The starting design is a nanobody that sits against dihydropteroate synthase from Nonomuraea, with all three CDRs and part of its framework in contact.

Target sequence: MSPALVTPGAPWEPDWVQAHTPSEAARLSAEGRTALVRLPGQLDAALAAASVFRWHGATIFVTEHTDQVGLAVEMTDCLAGRRPPALTRRGLA

Starting nanobody: QVQLVESGGALVQPGGSLRLSCAASGFLSSAKVARWYRQAPGKEREWVAGMNVVSGIISYEDSVKGRFTISRDDARNTVYLQMNSLKPEDTAVYYCNVDTYGSYWGQGTQVTVSS

Folding the sequences together gives this model.
Amino acid sequence: MSPALVTPGAPWEPDWVQAHTPSEAARLSAEGRTALVRLPGQLDAALAAASVFRWHGATIFVTEHTDQVGLAVEMTDCLAGRRPPALTRRGLA
Amino acid sequence: QVQLVESGGALVQPGGSLRLSCAASGFLSSAKVARWYRQAPGKEREWVAGMNVVSGIISYEDSVKGRFTISRDDARNTVYLQMNSLKPEDTAVYYCNVDTYGSYWGQGTQVTVSS
Repeated sequence: MSPALVTPGAPWEPDWVQAHTPSEAARLSAEGRTALVRLPGQLDAALAAASVFRWHGATIFVTEHTDQVGLAVEMTDCLAGRRPPALTRRGLA
Repeated sequence: QVQLVESGGALVQPGGSLRLSCAASGFLSSAKVARWYRQAPGKEREWVAGMNVVSGIISYEDSVKGRFTISRDDARNTVYLQMNSLKPEDTAVYYCNVDTYGSYWGQGTQVTVSS
């Protein structure tokens, strides 16, 4: 499943399972389940958590910072080899 | 694009062993999660085993734990499922699933455990 950003208060799909640690996200990912993480409200903390959780396989990110977290997730996927680094579709324009 | 082809399914007696292979036609080394599912006749597809290569986490469904081992060989671009101590209830079509930038599935290989 491709990663998705949702705002706080948006309804969750029934099959989304919250991960509270990066290890929980990795296990849920290995089990083919959809791992969700609630990011901290402060931007710096949200970016750090998003990168760590995405590295371990989280796919749903609950945050108000959808644009900035979206870029951090995309960068993490490039570094992890989940996404080819070819096209600078969003970041370098 | 990644194409996956499972192989190694066969007819085997209870207590026997099989090794399933899932060969990728793309960059398996970019795959960070690999999984095996199975579907018995008249049943929904169920998850069997998975590995998150990035974190080193490996997980198994309870009924196969201790009998099945998932592994990966990047040089051969292949994911494996070693199945030991096979039981009639393991009879199913086995599918591999690989996450890269996208989720990819093979067409399945039949495993039959019968006297």

Numbering is sequential along each chain, and swaps always refer to the binder. Every structure and outcome here comes from computational prediction, not experiment.

The binder's Arg35, Trp47, Ile57 and Ser59 cover the target's stretch from Ala26 to Gly32, which is mostly helical. Binder Asn52 and Val54 reach target His56 and Trp55, respectively. Binder Lys32 meets target Ala80, and Tyr101 in CDR3 lies against the target loop carrying Arg82 and Arg83.

## Mutant 1

Val33→Ser + Gly50→Tyr scores far below the starting design. Both original residues, in CDR1 and CDR2, graze target Ala30, and the mutant has no reliable pose. A tyrosine may not fit where glycine sat, though the swaps are not separated.

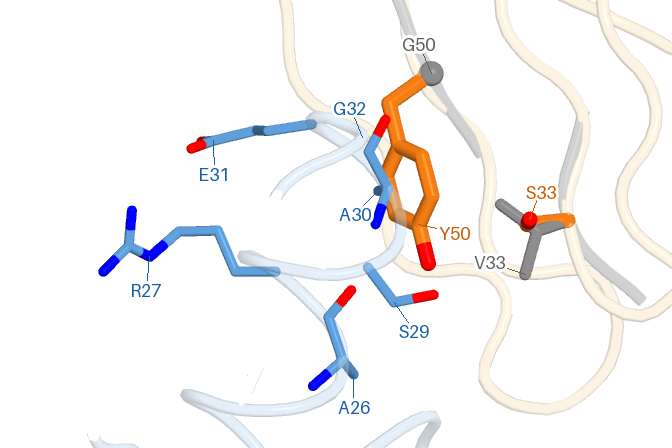
Gly50→Tyr and Val33→Ser laid onto the earlier pose near target Ser29, Ala30 and Glu31, with old side chains gray, new ones orange and target residues blue. Dashes in these pictures mark polar contacts in a single prediction; the description keeps to bonds found in a majority of the models.

## Mutant 2

Val33→Trp + Ile57→Leu is far inferior by the score. In the parent sequence, Val33 brushes target Ser29 and Ala30, while Ile57 rests on target Ala26 and Arg27. No dependable pose emerges, perhaps because added bulk or altered branching disturbs the fit against this helix.

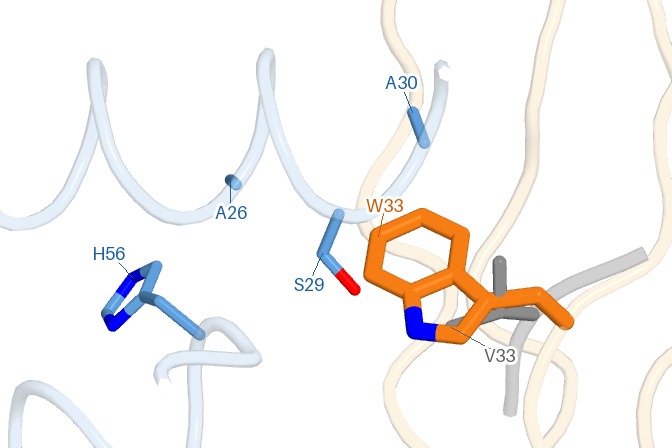
Val33→Trp beside target Ala26, Ser29, Ala30 and His56.

## Mutant 3

Ser55→Thr + Ser59→Gln is predicted to diminish binding sharply. Of these CDR2 serines, Ser55 hardly meets the target, whereas Ser59 hydrogen-bonds to target Glu31. Glutamine may be too long to keep that bond, but the mutant's placement is too uncertain to tell.

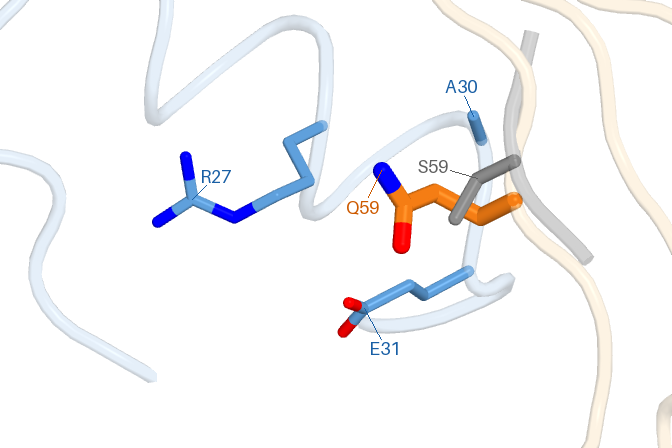
Ser59→Gln beside target Arg27, Ala30 and Glu31.

## Mutant 4

Ser30→Phe + Tyr101→Asn scores level with the parent sequence, which stays. Phe30 gives CDR1 a new contact with target Gly81. Asn101 trades the tyrosine's contacts with target Arg82 and Arg83 for a backbone hydrogen bond to Arg82. Gain and loss may cancel.

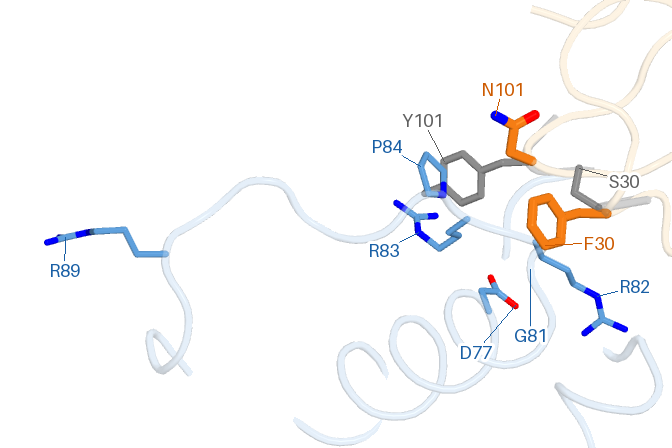
Tyr101→Asn and Ser30→Phe near target Gly81, Arg82 and Arg83.

## Mutant 5

Ser55→Ala + Thr100→Asn is superior by the score and becomes the parent sequence. Position 55 still skims target Ala26 and His56, and Asn100 in CDR3 only brushes target Gly81 and Arg82. Binder Val54 gains contact with His56, but such small changes hardly explain the improvement.

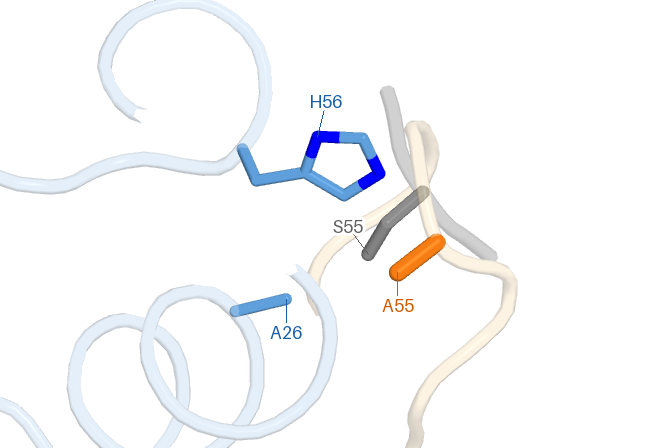
Ser55→Ala beside target Ala26 and His56.

## Mutant 6

Lys32→Ser + Val54→Arg + Ser59→Gly scores far below the parent sequence. Ser32 gives up what is by now a faint contact with target Ala80. The new arginine keeps target Trp55, leaves His56 and hydrogen-bonds to the Ala80 backbone. Gly59, lacking a hydroxyl, loses the bond to target Glu31, a plausible cost.

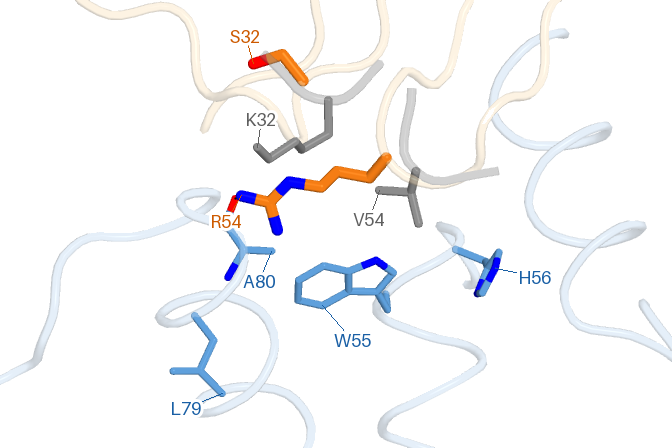
Val54→Arg and Lys32→Ser near target Trp55, His56 and Ala80.

## Mutant 7

With Ser29→Gly + Lys32→Arg + Ile57→Gly, predicted binding is greatly diminished. Binder position 29 has no steady contact before or after, and Arg32 settles more fully on target Ala80. Gly57 loses the isoleucine's packing against target Arg27. That loss, or the flexibility of two new glycines, may be responsible.

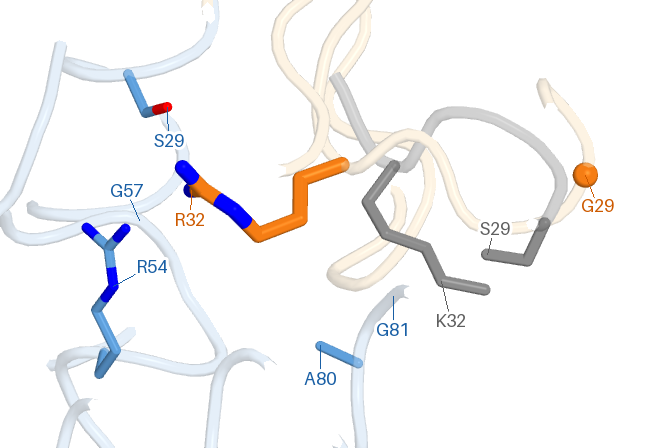
Lys32→Arg and Ser29→Gly near target Ala80 and Gly81.

## Mutant 8

Val54→Asn + Asn100→Asp is inferior by the score. Asn54 adds hydrogen bonds with target Trp55 but no longer rests on His56, while Asp100 leans on target Arg82. Burying a polar amide in place of valine may cost more than those bonds return.

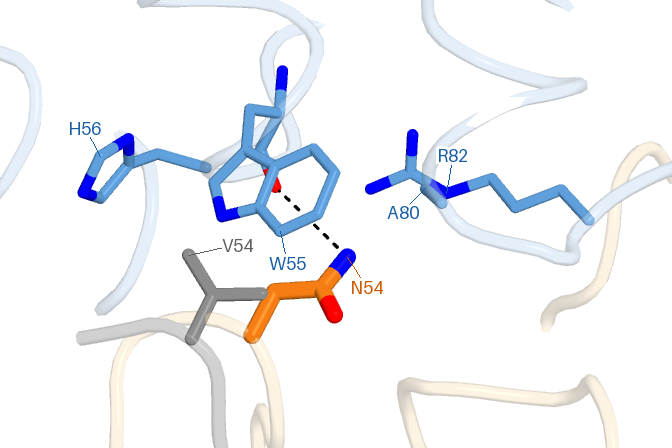
Val54→Asn near target Trp55, His56 and Ala80.

## Mutant 9

Gly50→Pro + Asp99→Lys scores far below the parent sequence. Gly50 only grazes target Ala30, as Asp99 in CDR3 does target Met1, yet the mutant finds no convincing pose. Proline could distort the binder's strand, and lysine brings positive charge toward an arginine-rich surface.

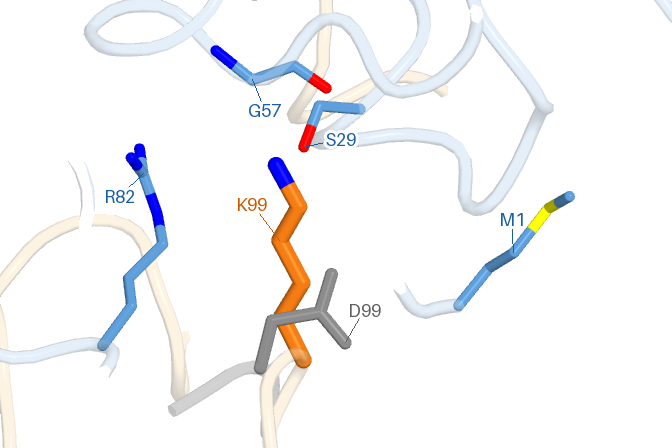
Asp99→Lys laid onto the earlier pose, near target Met1 and Arg82.

## Mutant 10

Arg35→Phe + Asn52→Ala + Ile57→Tyr is far inferior by the score, with no trustworthy pose. Binder Arg35 and Asn52 hydrogen-bond to the target backbone at Ser29 and His56, which neither replacement side chain can do. Tyrosine also adds bulk where Ile57 meets target Arg27.

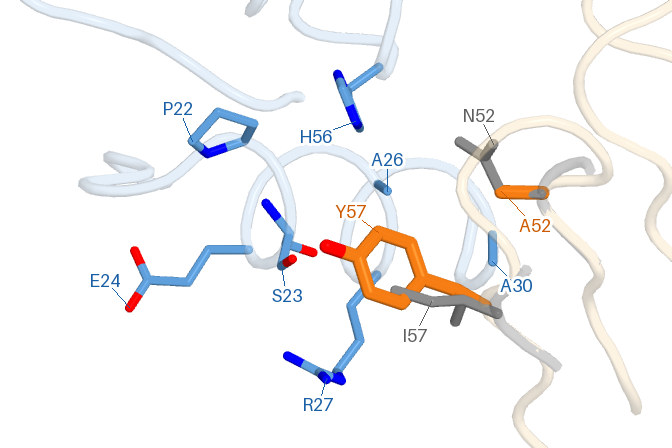
Ile57→Tyr and Asn52→Ala laid onto the earlier pose, near target Ala26, Arg27 and His56.

## Mutant 11

Lys32→Ser + Val54→Arg + Gly102→Asp is predicted to boost binding, and all three swaps carry forward. Ser32 again lets go of the target, and the arginine again spans target Trp55 and Ala80, bonding to the latter's backbone. In CDR3, position 102 shifts its light touch from target Arg82 to Met1, and binder Asp99 hydrogen-bonds to the Met1 backbone.

Mutant 6 shares the first two swaps, so the gap between them points to keeping Ser59, adding Asp102, or both.

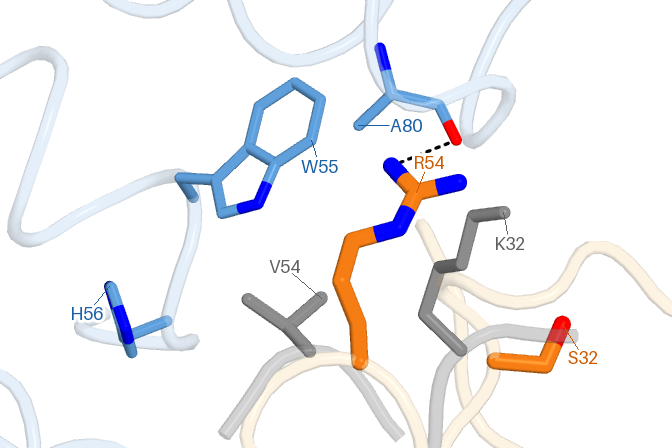
Val54→Arg and Lys32→Ser near target Trp55, His56 and Ala80.

## Mutant 12

Ser29→Arg + Asn100→Asp scores above the parent sequence and replaces it. Where the serine skimmed target Ala80 and Gly81, Arg29 lies along the target loop from Gly81 to Pro84. Asp100 keeps the asparagine's backbone bond to target Met1 and adds a salt bridge to target Arg82, possibly offsetting the like charge of binder Arg54 nearby.

The same aspartate appears in mutant 8 without that bridge, so its value probably depends on its surroundings.

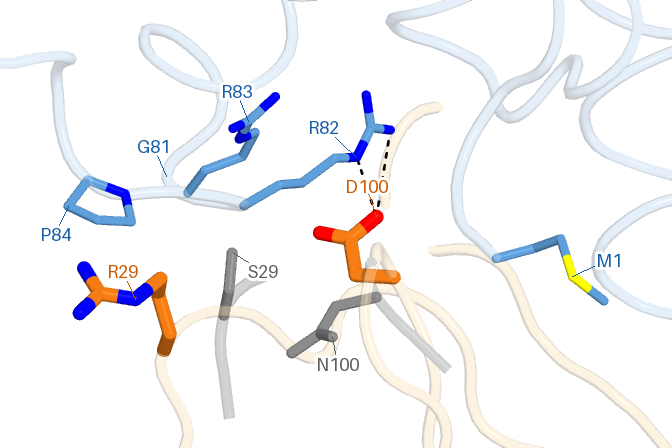
Ser29→Arg and Asn100→Asp, with the old binder laid onto the new pose, near target Met1 and Gly81 to Pro84.

## Mutant 13

Arg35→Asn + Asp100→Gly is predicted to diminish binding severely. Asn35 still hydrogen-bonds to the target backbone but lacks the arginine's packing on target Ala30 and Gly32. Gly100 forfeits the salt bridge, and binder Arg29 slips off most of the target loop. Both patches appear to suffer.

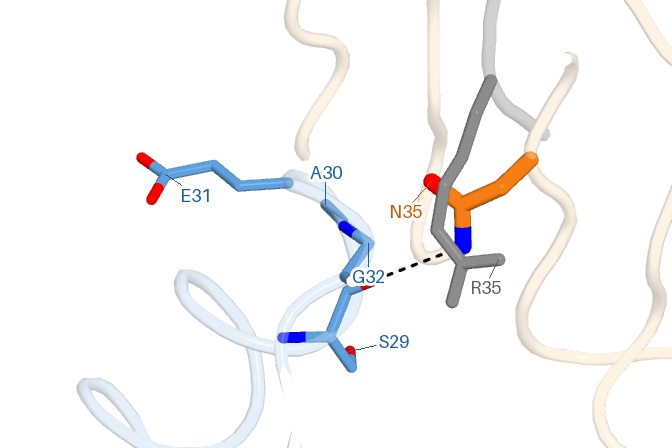
Arg35→Asn beside target Ser29, Ala30 and Gly32.

## Mutant 14

Val33→Lys + Arg54→Lys scores far below the parent sequence and cannot be placed with confidence. Lys33 puts a charge where valine brushed target Ser29 and Ala30. Lys54 keeps the positive charge but lacks arginine's flat guanidinium group, which may matter against target Trp55 and Ala80.

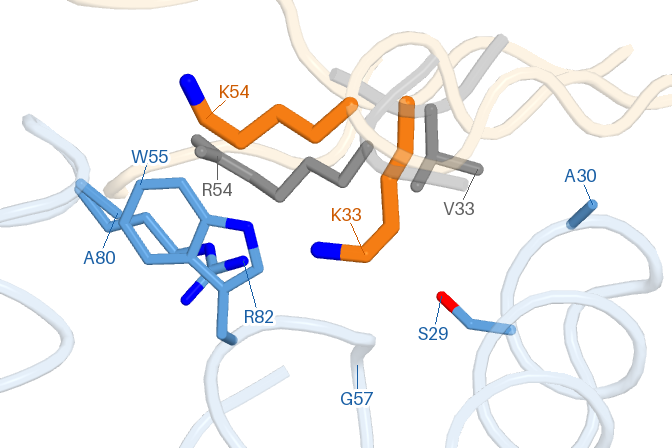
Arg54→Lys and Val33→Lys near target Ser29, Ala30, Trp55 and Ala80.

## Mutant 15

By the score, Val33→Trp + Tyr101→Met is far inferior. Trp33 touches more than valine does, including target Ala26, Ser29 and Ala30, but binder Arg35 and Asn52 lose packing there, suggesting crowding. Met101 retains target Ser2 and Arg82 while losing the tyrosine's contacts with Pro3, Asp77 and Arg83 and its backbone bonds to the target's N-terminus.

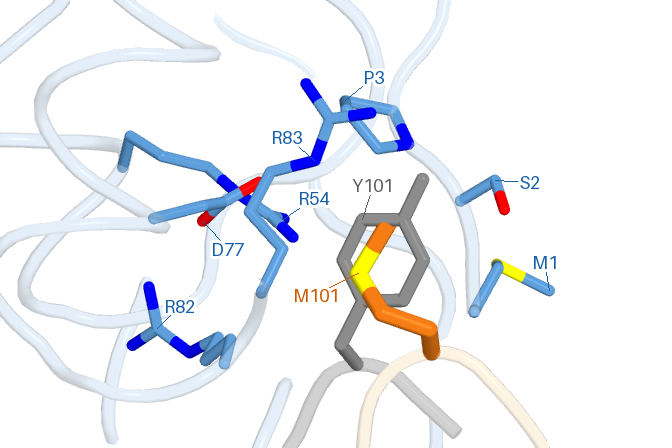
Tyr101→Met near target Ser2, Pro3, Asp77, Arg82 and Arg83.

## Mutant 16

Ala55→Pro + Asp99→Tyr + Asp100→Asn scores far below the parent sequence. Pro55 sits more closely on target Ala26 and His56, and Tyr99 keeps the bond to target Met1 while adding one to the target's Arg54. However, Asn100 loses the salt bridge, and binder Arg29 loses its packing on target Gly81 to Arg83. Removing two negative charges beside these arginines probably outweighs the gains.

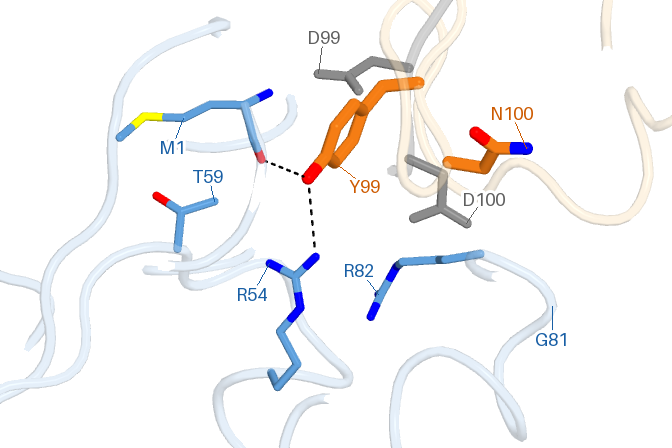
Asp100→Asn and Asp99→Tyr near target Met1, Arg54 and Arg82.

## What the target asks of a binder

The best design is mutant 12, which scores far above the start and has a confidently predicted interface. It carries Ser29→Arg + Lys32→Ser + Val54→Arg + Ser55→Ala + Thr100→Asp + Gly102→Asp.

Final nanobody: QVQLVESGGALVQPGGSLRLSCAASGFLRSASVARWYRQAPGKEREWVAGMNVRAGIISYEDSVKGRFTISRDDARNTVYLQMNSLKPEDTAVYYCNVDDYDSYWGQGTQVTVSS

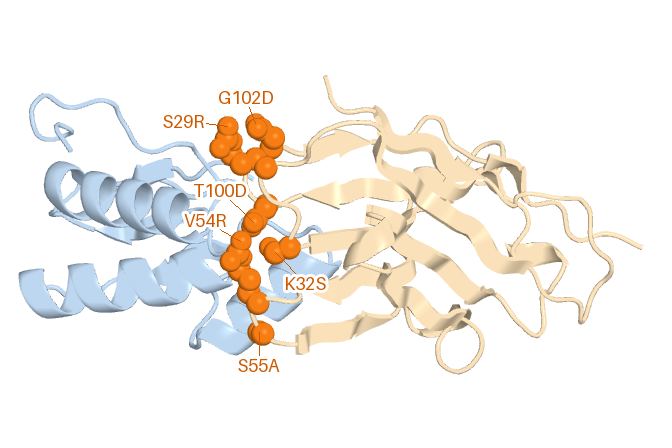
The final complex, with the target pale blue, the binder pale orange and side chains that differ from the start as orange spheres.

Along the target's Ala26 to Gly32, the predictions favor keeping the binder's original residues. Arg35, Trp47 and Asn52 supply hydrogen bonds to exposed backbone, Ile57 gives branched hydrophobic packing, and Ser59 offers a short hydroxyl-bearing side chain to target Glu31.

Around the target's Arg82 loop and N-terminus, they favor long arginines at binder positions 29 and 54, acidic residues at 99 and 100, and an aromatic ring at 101, although that tyrosine is replaced without net cost in an earlier background.

They disfavor replacing the binder's Val33 or Gly50, trimming contact residues to glycine, and stripping negative charge from CDR3. Since every mutant combines swaps, these preferences are inferences, and extra contacts alone do not guarantee stronger predicted binding.